# Nanobody variants at a helical surface of xenobiotic reductase B

The surface covered by this nanobody (VHH) on xenobiotic reductase B from Bacteroidales consisted mainly of helices near the target's N terminus and the loop between them, bordered by a patch near its C terminus. It was largely hydrophobic, with polar side chains interspersed.

Target sequence: MCEYAEIENIKLSNGKTIKQVNEEVSKEVERIYLEGWSKGIAIPYRDNKGNIHLANPDGSEDLVEFNRKERSYKILSRVADKGKGRYAYLLIELNKLL

Starting binder sequence: QVQLVESGGGLVQAGGSLRLSCAASGRTYLIGLIAWFRRAPGKEREFVAAITLLDGTTYYTDSVKGRFTISRDHAKNTVSLQMNSLRPEDTAVYYCAAIRRSPETGEYGASWGQGTRVTVSA

Folding the sequences together gives this model.
Amino acid sequence: MCEYAEIENIKLSNGKTIKQVNEEVSKEVERIYLEGWSKGIAIPYRDNKGNIHLANPDGSEDLVEFNRKERSYKILSRVADKGKGRYAYLLIELNKLL
Amino acid sequence: QVQLVESGGGLVQAGGSLRLSCAASGRTYLIGLIAWFRRAPGKEREFVAAITLLDGTTYYTDSVKGRFTISRDHAKNTVSLQMNSLRPEDTAVYYCAAIRRSPETGEYGASWGQGTRVTVSA
């Protein structure tokens, strides 16, 4: 069964529940992406291998390289098409704002 | 689609130490928080410790505070529980849990490891 329901109301040492802490973390991630995407700004993130991805507002992803001199990203390849990126699940919330 | 594997359990005398590991694989970017729980014989599962993956904030149940340390090795996608000054009352099967999002619905759920047994002898 859904074991999250069994633990979500357990209080942590700060007085908040597991649910509250997890939702706060999730809202912060959501805020970062929705704020940038609503302005047409791609969000950079680093994967476990140290490679940099841009998560684009349409839910696609590009593998990139940062150029410190120009302070810009060079696109190396498209690694996820529109709506297929790691963070595309956030498009649901973006559509509510638009 | 998050898988967790615990390791590091065993038999130890009271006062000893063990280090448990929880290795995550799959869509680990969906995880907001990893927690350790334990189940002693004949008892319900109880919370032990948790760490948030965004900023590394840690939480402990009172009975382990000062003795256990939860930490994250970002490079290995692993969360560890260092257990010091072990007591017979710490004997249990220890489980890690990842609190993560469904990529399809945005709803939250938990993914669990199979557990690792810790036995602390008097």

All structures and changes in binding were predicted computationally, and none was measured in the laboratory. Numbering ran sequentially along each chain, without an antibody scheme.

In the starting model, binder framework residues F37, F47 and W112 covered target I7, I10 and L12. CDR1 reached target V21, R86 and Y89, CDR2 spanned target residues from L12 to E28, and CDR3 lay across target Y4 and the helix around N22. Each candidate was built from, and compared with, the best design so far, termed the incumbent.

## Loop contacts along the helices and their borders

Candidate 1 changed Y to V at position 29 and R to H at position 101. The predicted outcome was essentially unchanged affinity, and the incumbent stayed. In CDR1, valine only grazed target R86, against which tyrosine had rested. In CDR3, histidine gave up arginine's salt bridge to target E30, while the backbone of binder G26 gained a hydrogen bond to target N48. The salt bridge therefore appeared replaceable.

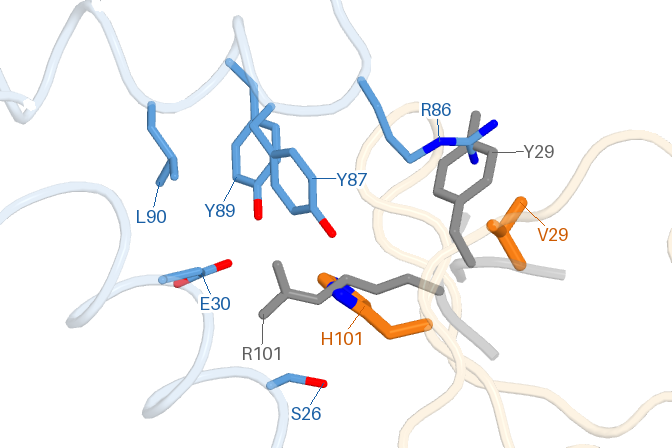
Y to V at position 29 and R to H at position 101, with old side chains gray, new ones orange and target residues, including E30 and R86, blue. Only one of the repeated predictions is pictured each time, with dashes for its possible hydrogen bonds; only those that persist from model to model count as bonds in the text.

Under candidate 2's edits, L to I at position 30 and Y to R at position 59, predicted affinity fell sharply. Binder L30 had contacted target Y89, and binder Y59 in CDR2 had covered target L12, N14 and V21. The variant could not be placed reliably. A charge may have suited this mostly nonpolar patch poorly, although the altered branching at position 30 could also have mattered.

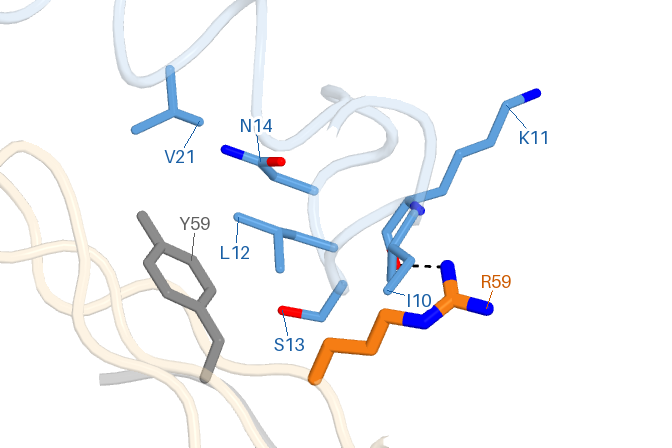
Y to R at position 59, with target L12, N14 and V21.

With L to V at position 33 and G to Y at position 109, candidate 3 was expected to bind far worse. Binder L33 had rested on target V21, and binder G109 had skimmed target Y4. No dependable pose emerged to distinguish the loss of reach in CDR1 from the added bulk in CDR3.

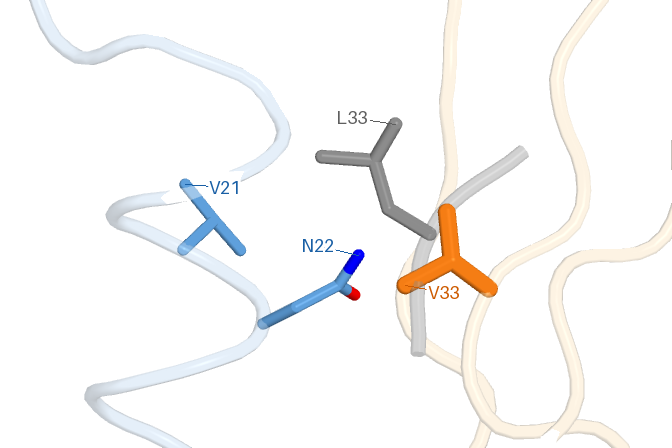
L to V at position 33, with target V21 and N22.

Candidate 4, carrying R to L at position 101 and Y to L at position 108, was predicted to perform worse than the incumbent. Binder L101 met target R86 in place of the salt bridge to E30. Binder L108 retained target Y4 and N22 but lacked tyrosine's contacts with E23 and S26. The pose shifted, adding polar bonds to target K84 and Y89 while separating binder L33, R45 and T52 from their partners, apparently a poor exchange.

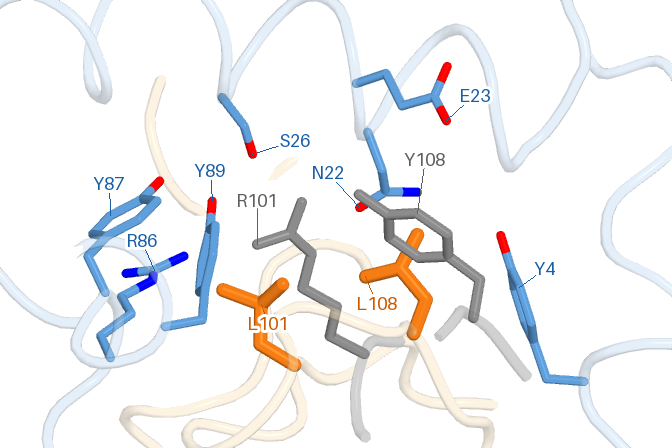
R to L at position 101 and Y to L at position 108, with target Y4, N22 and R86.

Candidate 5 changed L to H at position 33 and Y to T at position 108, with a large predicted loss of affinity. No credible complex was obtained. Histidine brought polarity to a position that had faced target V21, and threonine lacked the ring that had spanned target Y4, N22, E23 and S26. Their effects could not be separated.

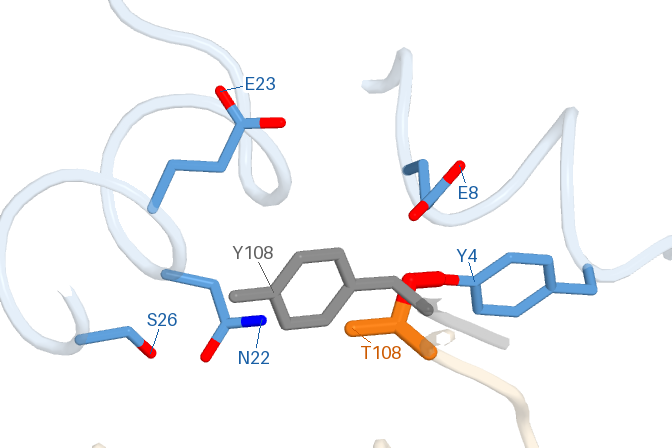
Y to T at position 108, with target Y4, N22, E23 and S26.

Under L to N at position 30 and Y to P at position 59, the computed affinity of candidate 6 dropped steeply. Its placement was uncertain. Asparagine was plausibly a poorer partner than leucine for target Y89, while proline removed the aromatic cover over target L12, N14 and V21 and may have distorted the binder's backbone.

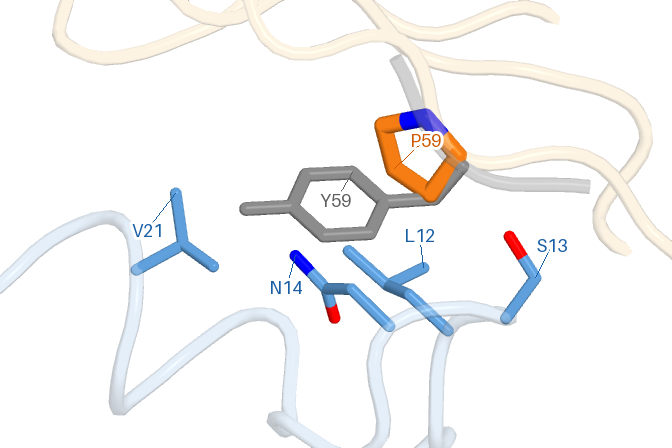
Y to P at position 59, with target L12, N14 and V21.

## CDR1 and CDR3 around target Y4, N22 and R86

With Y to F at position 29 and R to H at position 100, candidate 7 was expected to bind better and became the incumbent. Tyrosine's packing against target R86 gave way to a hydrogen bond from the backbone of binder F29. Binder R100 had lacked a stable partner, whereas the H100 backbone bonded to target N22. Binder L33 also reached target N22, and binder I99 reached target I7. Because the new bonds used the binder's backbone, the edits may have acted by reseating the loops.

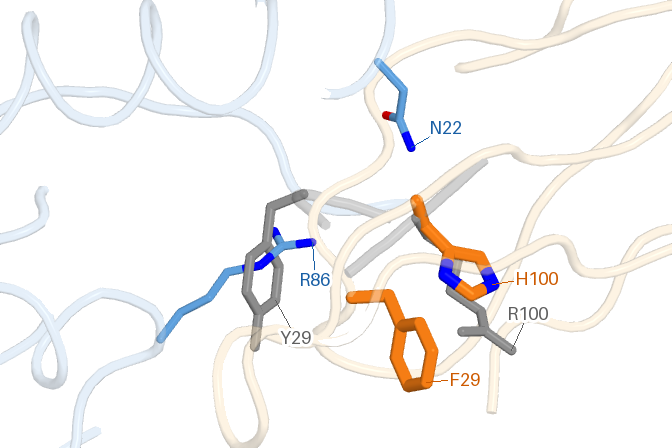
Y to F at position 29 and R to H at position 100, with target N22 and R86 and the old binder superimposed on the new pose.

Candidate 8, with L to S at position 33 and A to Y at position 110, performed far worse than the incumbent in the prediction. Binder L33 had contacted target V21 and N22, and binder A110 had sat against target Y4. Serine may have left a gap, or tyrosine may have crowded the interface, but no reliable pose was available to confirm either.

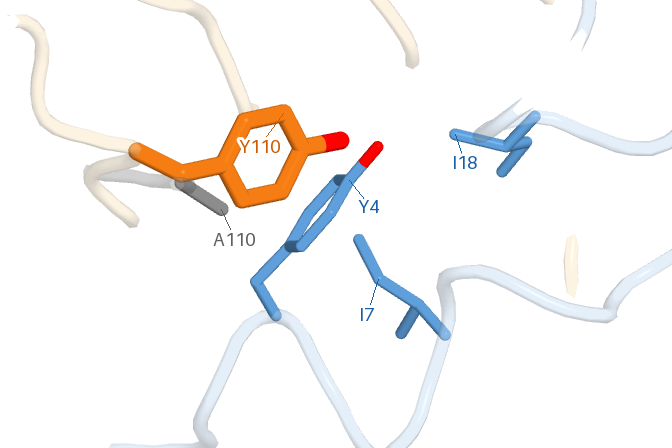
A to Y at position 110, with target Y4, I7 and I18 and the variant superimposed on the earlier pose.

Candidate 9 changed F to V at position 29 and I to L at position 99. No appreciable change in affinity was predicted, and neither edit was kept. Binder V29 lost the backbone bond to target R86, and binder L99 retained only Y4 of the target's Y4, I7, I18 and N22 cluster. Compensation was possible, since binder L30 gained target E30 and binder F37 traded target I10 for I18, but the contacts did not clearly explain the tie.

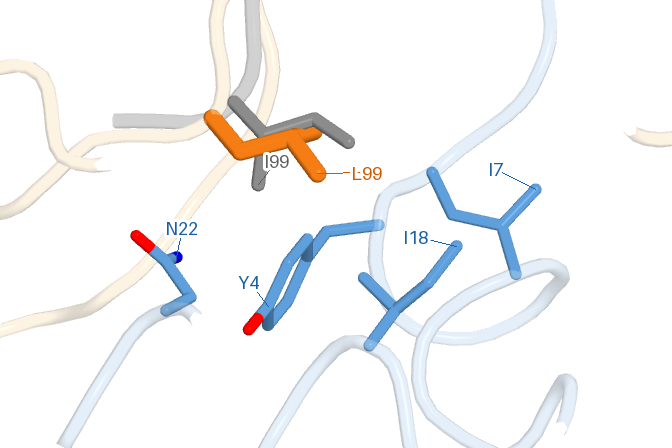
I to L at position 99, with target Y4, I7, I18 and N22.

Under I to V at position 99 and Y to N at position 108, predicted affinity rose, making candidate 10 the incumbent. Valine, branched near the backbone like isoleucine, kept target Y4, I18 and N22 while releasing I7. Asparagine still touched target Y4 and hydrogen-bonded to N22 and E23, where tyrosine had only packed, so its amide seemed suited to this polar stretch. The backbone of binder G32 also bonded to target N22, while binder F29 exchanged its hydrogen bond for packing against target R86 and Y87.

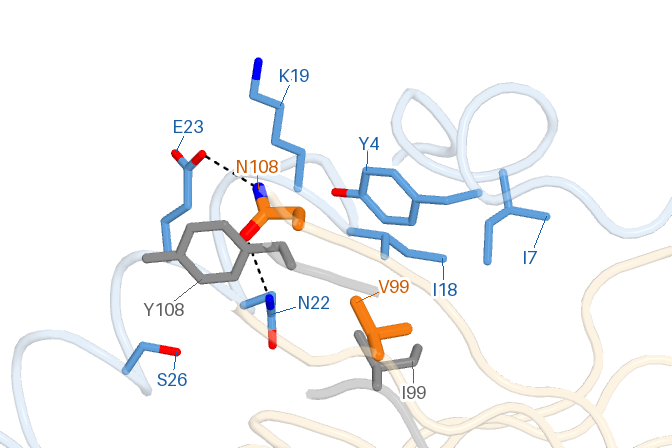
I to V at position 99 and Y to N at position 108, with target Y4, I18, N22 and E23.

With L to V at position 33 and N to L at position 108, candidate 11 was expected to bind much more weakly. It had no trustworthy pose. Leucine's side chain could not reproduce asparagine's bonds to target N22 and E23, and valine shortened another side chain that had touched N22. The edit at position 33 had also appeared in candidate 3, which implicated it without isolating it.

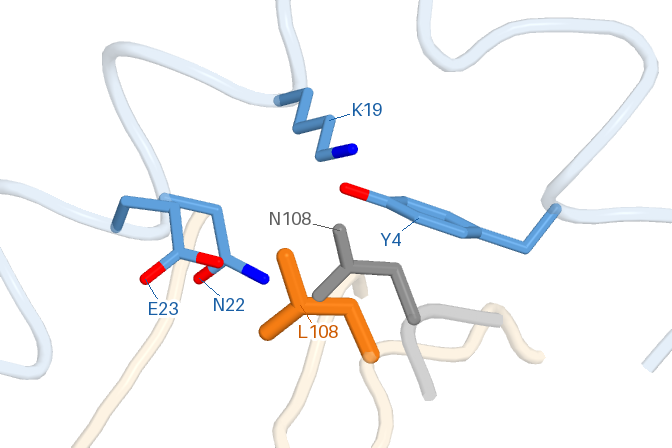
N to L at position 108, with target Y4, N22 and E23.

## The N22 helix and its flanking surfaces

Candidate 12, carrying G to W at position 32 and L to F at position 54, was predicted to perform far below the incumbent. Tryptophan lay against target N22 in place of glycine's backbone bond. In CDR2, leucine had contacted target E28, V29 and I32, whereas phenylalanine met V25 and V29. The binder shifted, and its L33 and T52 left target N22 and V25, respectively. Despite new contacts elsewhere, the added bulk probably prevented close seating on the helix.

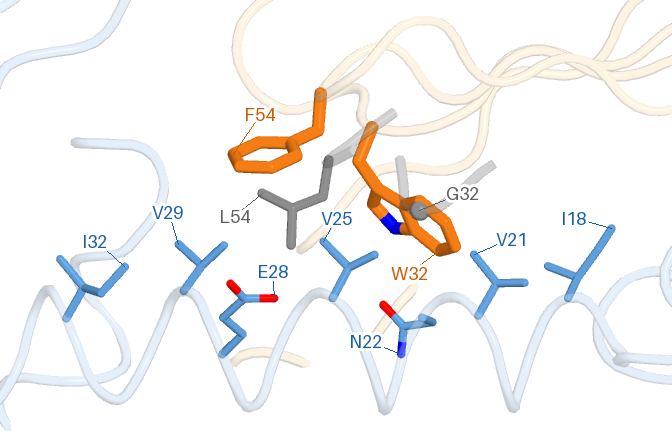
G to W at position 32 and L to F at position 54, with target N22, V25, E28, V29 and I32.

Candidate 13 changed F to H at position 29 and N to G at position 108. The predicted outcome was a gain of affinity, and both edits were carried forward. Histidine, an aromatic ring with polar nitrogens, preserved packing against target R86 and Y87 and added a hydrogen bond to the R86 backbone. Binder G26 also bonded to target R86, and binder L30 met target Y89. Glycine surrendered asparagine's bonds and only brushed target Y4, so the CDR1 gains may have outweighed that loss, or glycine may have relaxed CDR3.

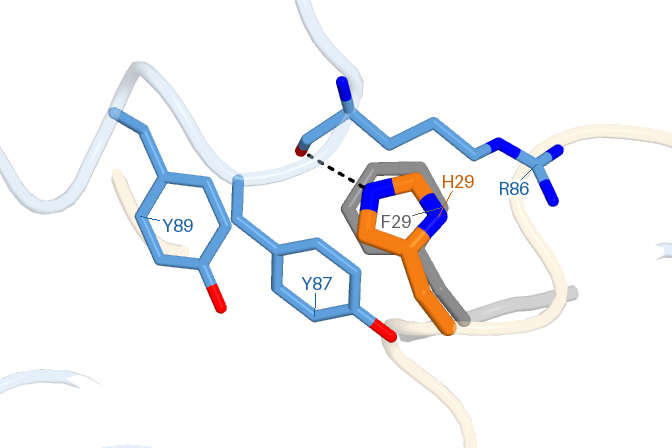
F to H at position 29, with target R86, Y87 and Y89.

Under Y to W at position 59 and R to S at position 101, the modelled affinity of candidate 14 stayed about level, and the incumbent was retained. Tryptophan extended tyrosine's coverage of target L12 and N14 to S13 and V21. Serine hydrogen-bonded to target N22, which arginine had only grazed. These additions brought no evident benefit, perhaps because binder F47 lost target I10.

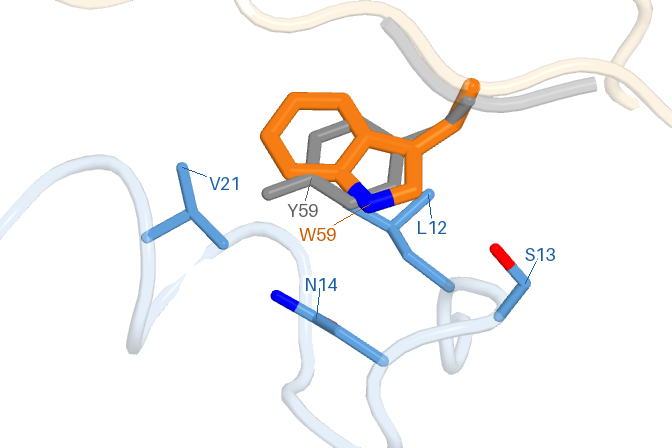
Y to W at position 59, with target L12, S13, N14 and V21.

With G to V at position 108 and A to L at position 110, candidate 15 was expected to bind worse. Valine engaged target Y4 more fully than glycine had, and leucine reached beyond Y4 to target E3 and I7. However, binder H100 lost its backbone bond to target N22, and binder V99 and W112 left target I18 and I7, respectively. The larger side chains apparently gained contact at their neighbours' expense.

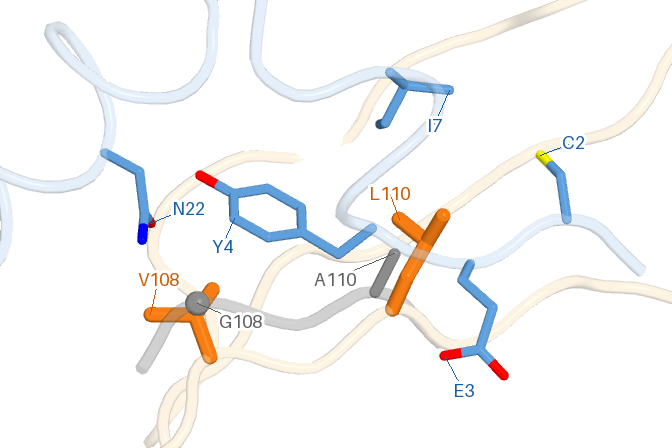
G to V at position 108 and A to L at position 110, with target E3, Y4, I7 and N22.

Candidate 16, with G to E at position 32 and L to R at position 33, was predicted to fare far worse than the incumbent. Binder G32 had lightly touched target N22 and V25, and binder L33 had rested against N22. The variant's pose was unresolved, but long, charged side chains were plausibly difficult to bury against this helix.

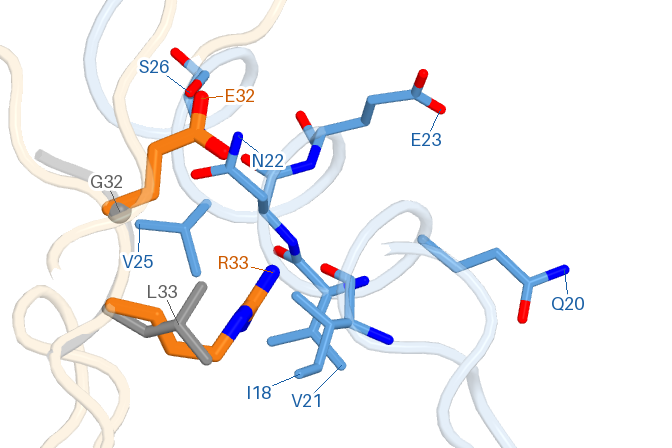
G to E at position 32 and L to R at position 33, with target V21, N22 and V25 and the variant superimposed on the earlier pose.

## The interface as a whole

Candidate 13 was the best design overall and was predicted to bind far better than the start. Its net edits were Y to H at position 29, I to V at position 99, R to H at position 100 and Y to G at position 108.

Final binder sequence: QVQLVESGGGLVQAGGSLRLSCAASGRTHLIGLIAWFRRAPGKEREFVAAITLLDGTTYYTDSVKGRFTISRDHAKNTVSLQMNSLRPEDTAVYYCAAVHRSPETGEGGASWGQGTRVTVSA

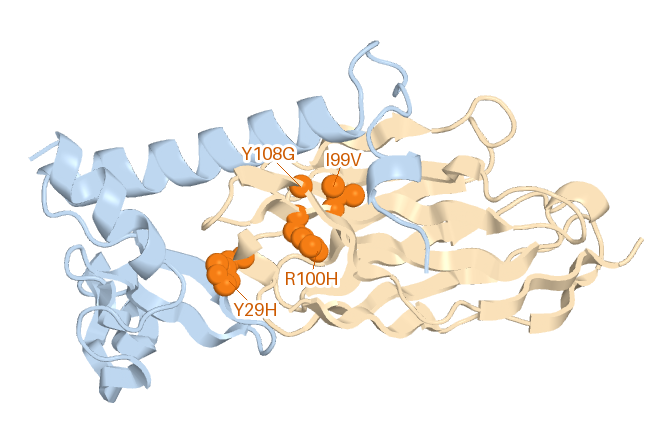
The final complex, with the target pale blue, the binder pale orange and side chains differing from the start shown as orange spheres.

The confidently modelled final interface was carried by hydrophobic binder residues: F37, F47 and W112 on the target's N-terminal segment, L33 and L54 on the N22 helix, and L30 on target Y89. Because edits came in pairs, preferences at single positions remained inferences. The predictions favored a ring capable of hydrogen bonding at binder position 29, an aromatic residue at 59, a compact hydrophobic residue at 99, and histidine at 100 with its backbone bonded to target N22. They also favored glycine or asparagine at 108, and retaining glycine at 32, alanine at 110 and leucine at 30, 33 and 54. They disfavored bulk or charge at 32, larger side chains at 109 and 110, and, most consistently, replacement of binder L33, which always accompanied a large predicted loss.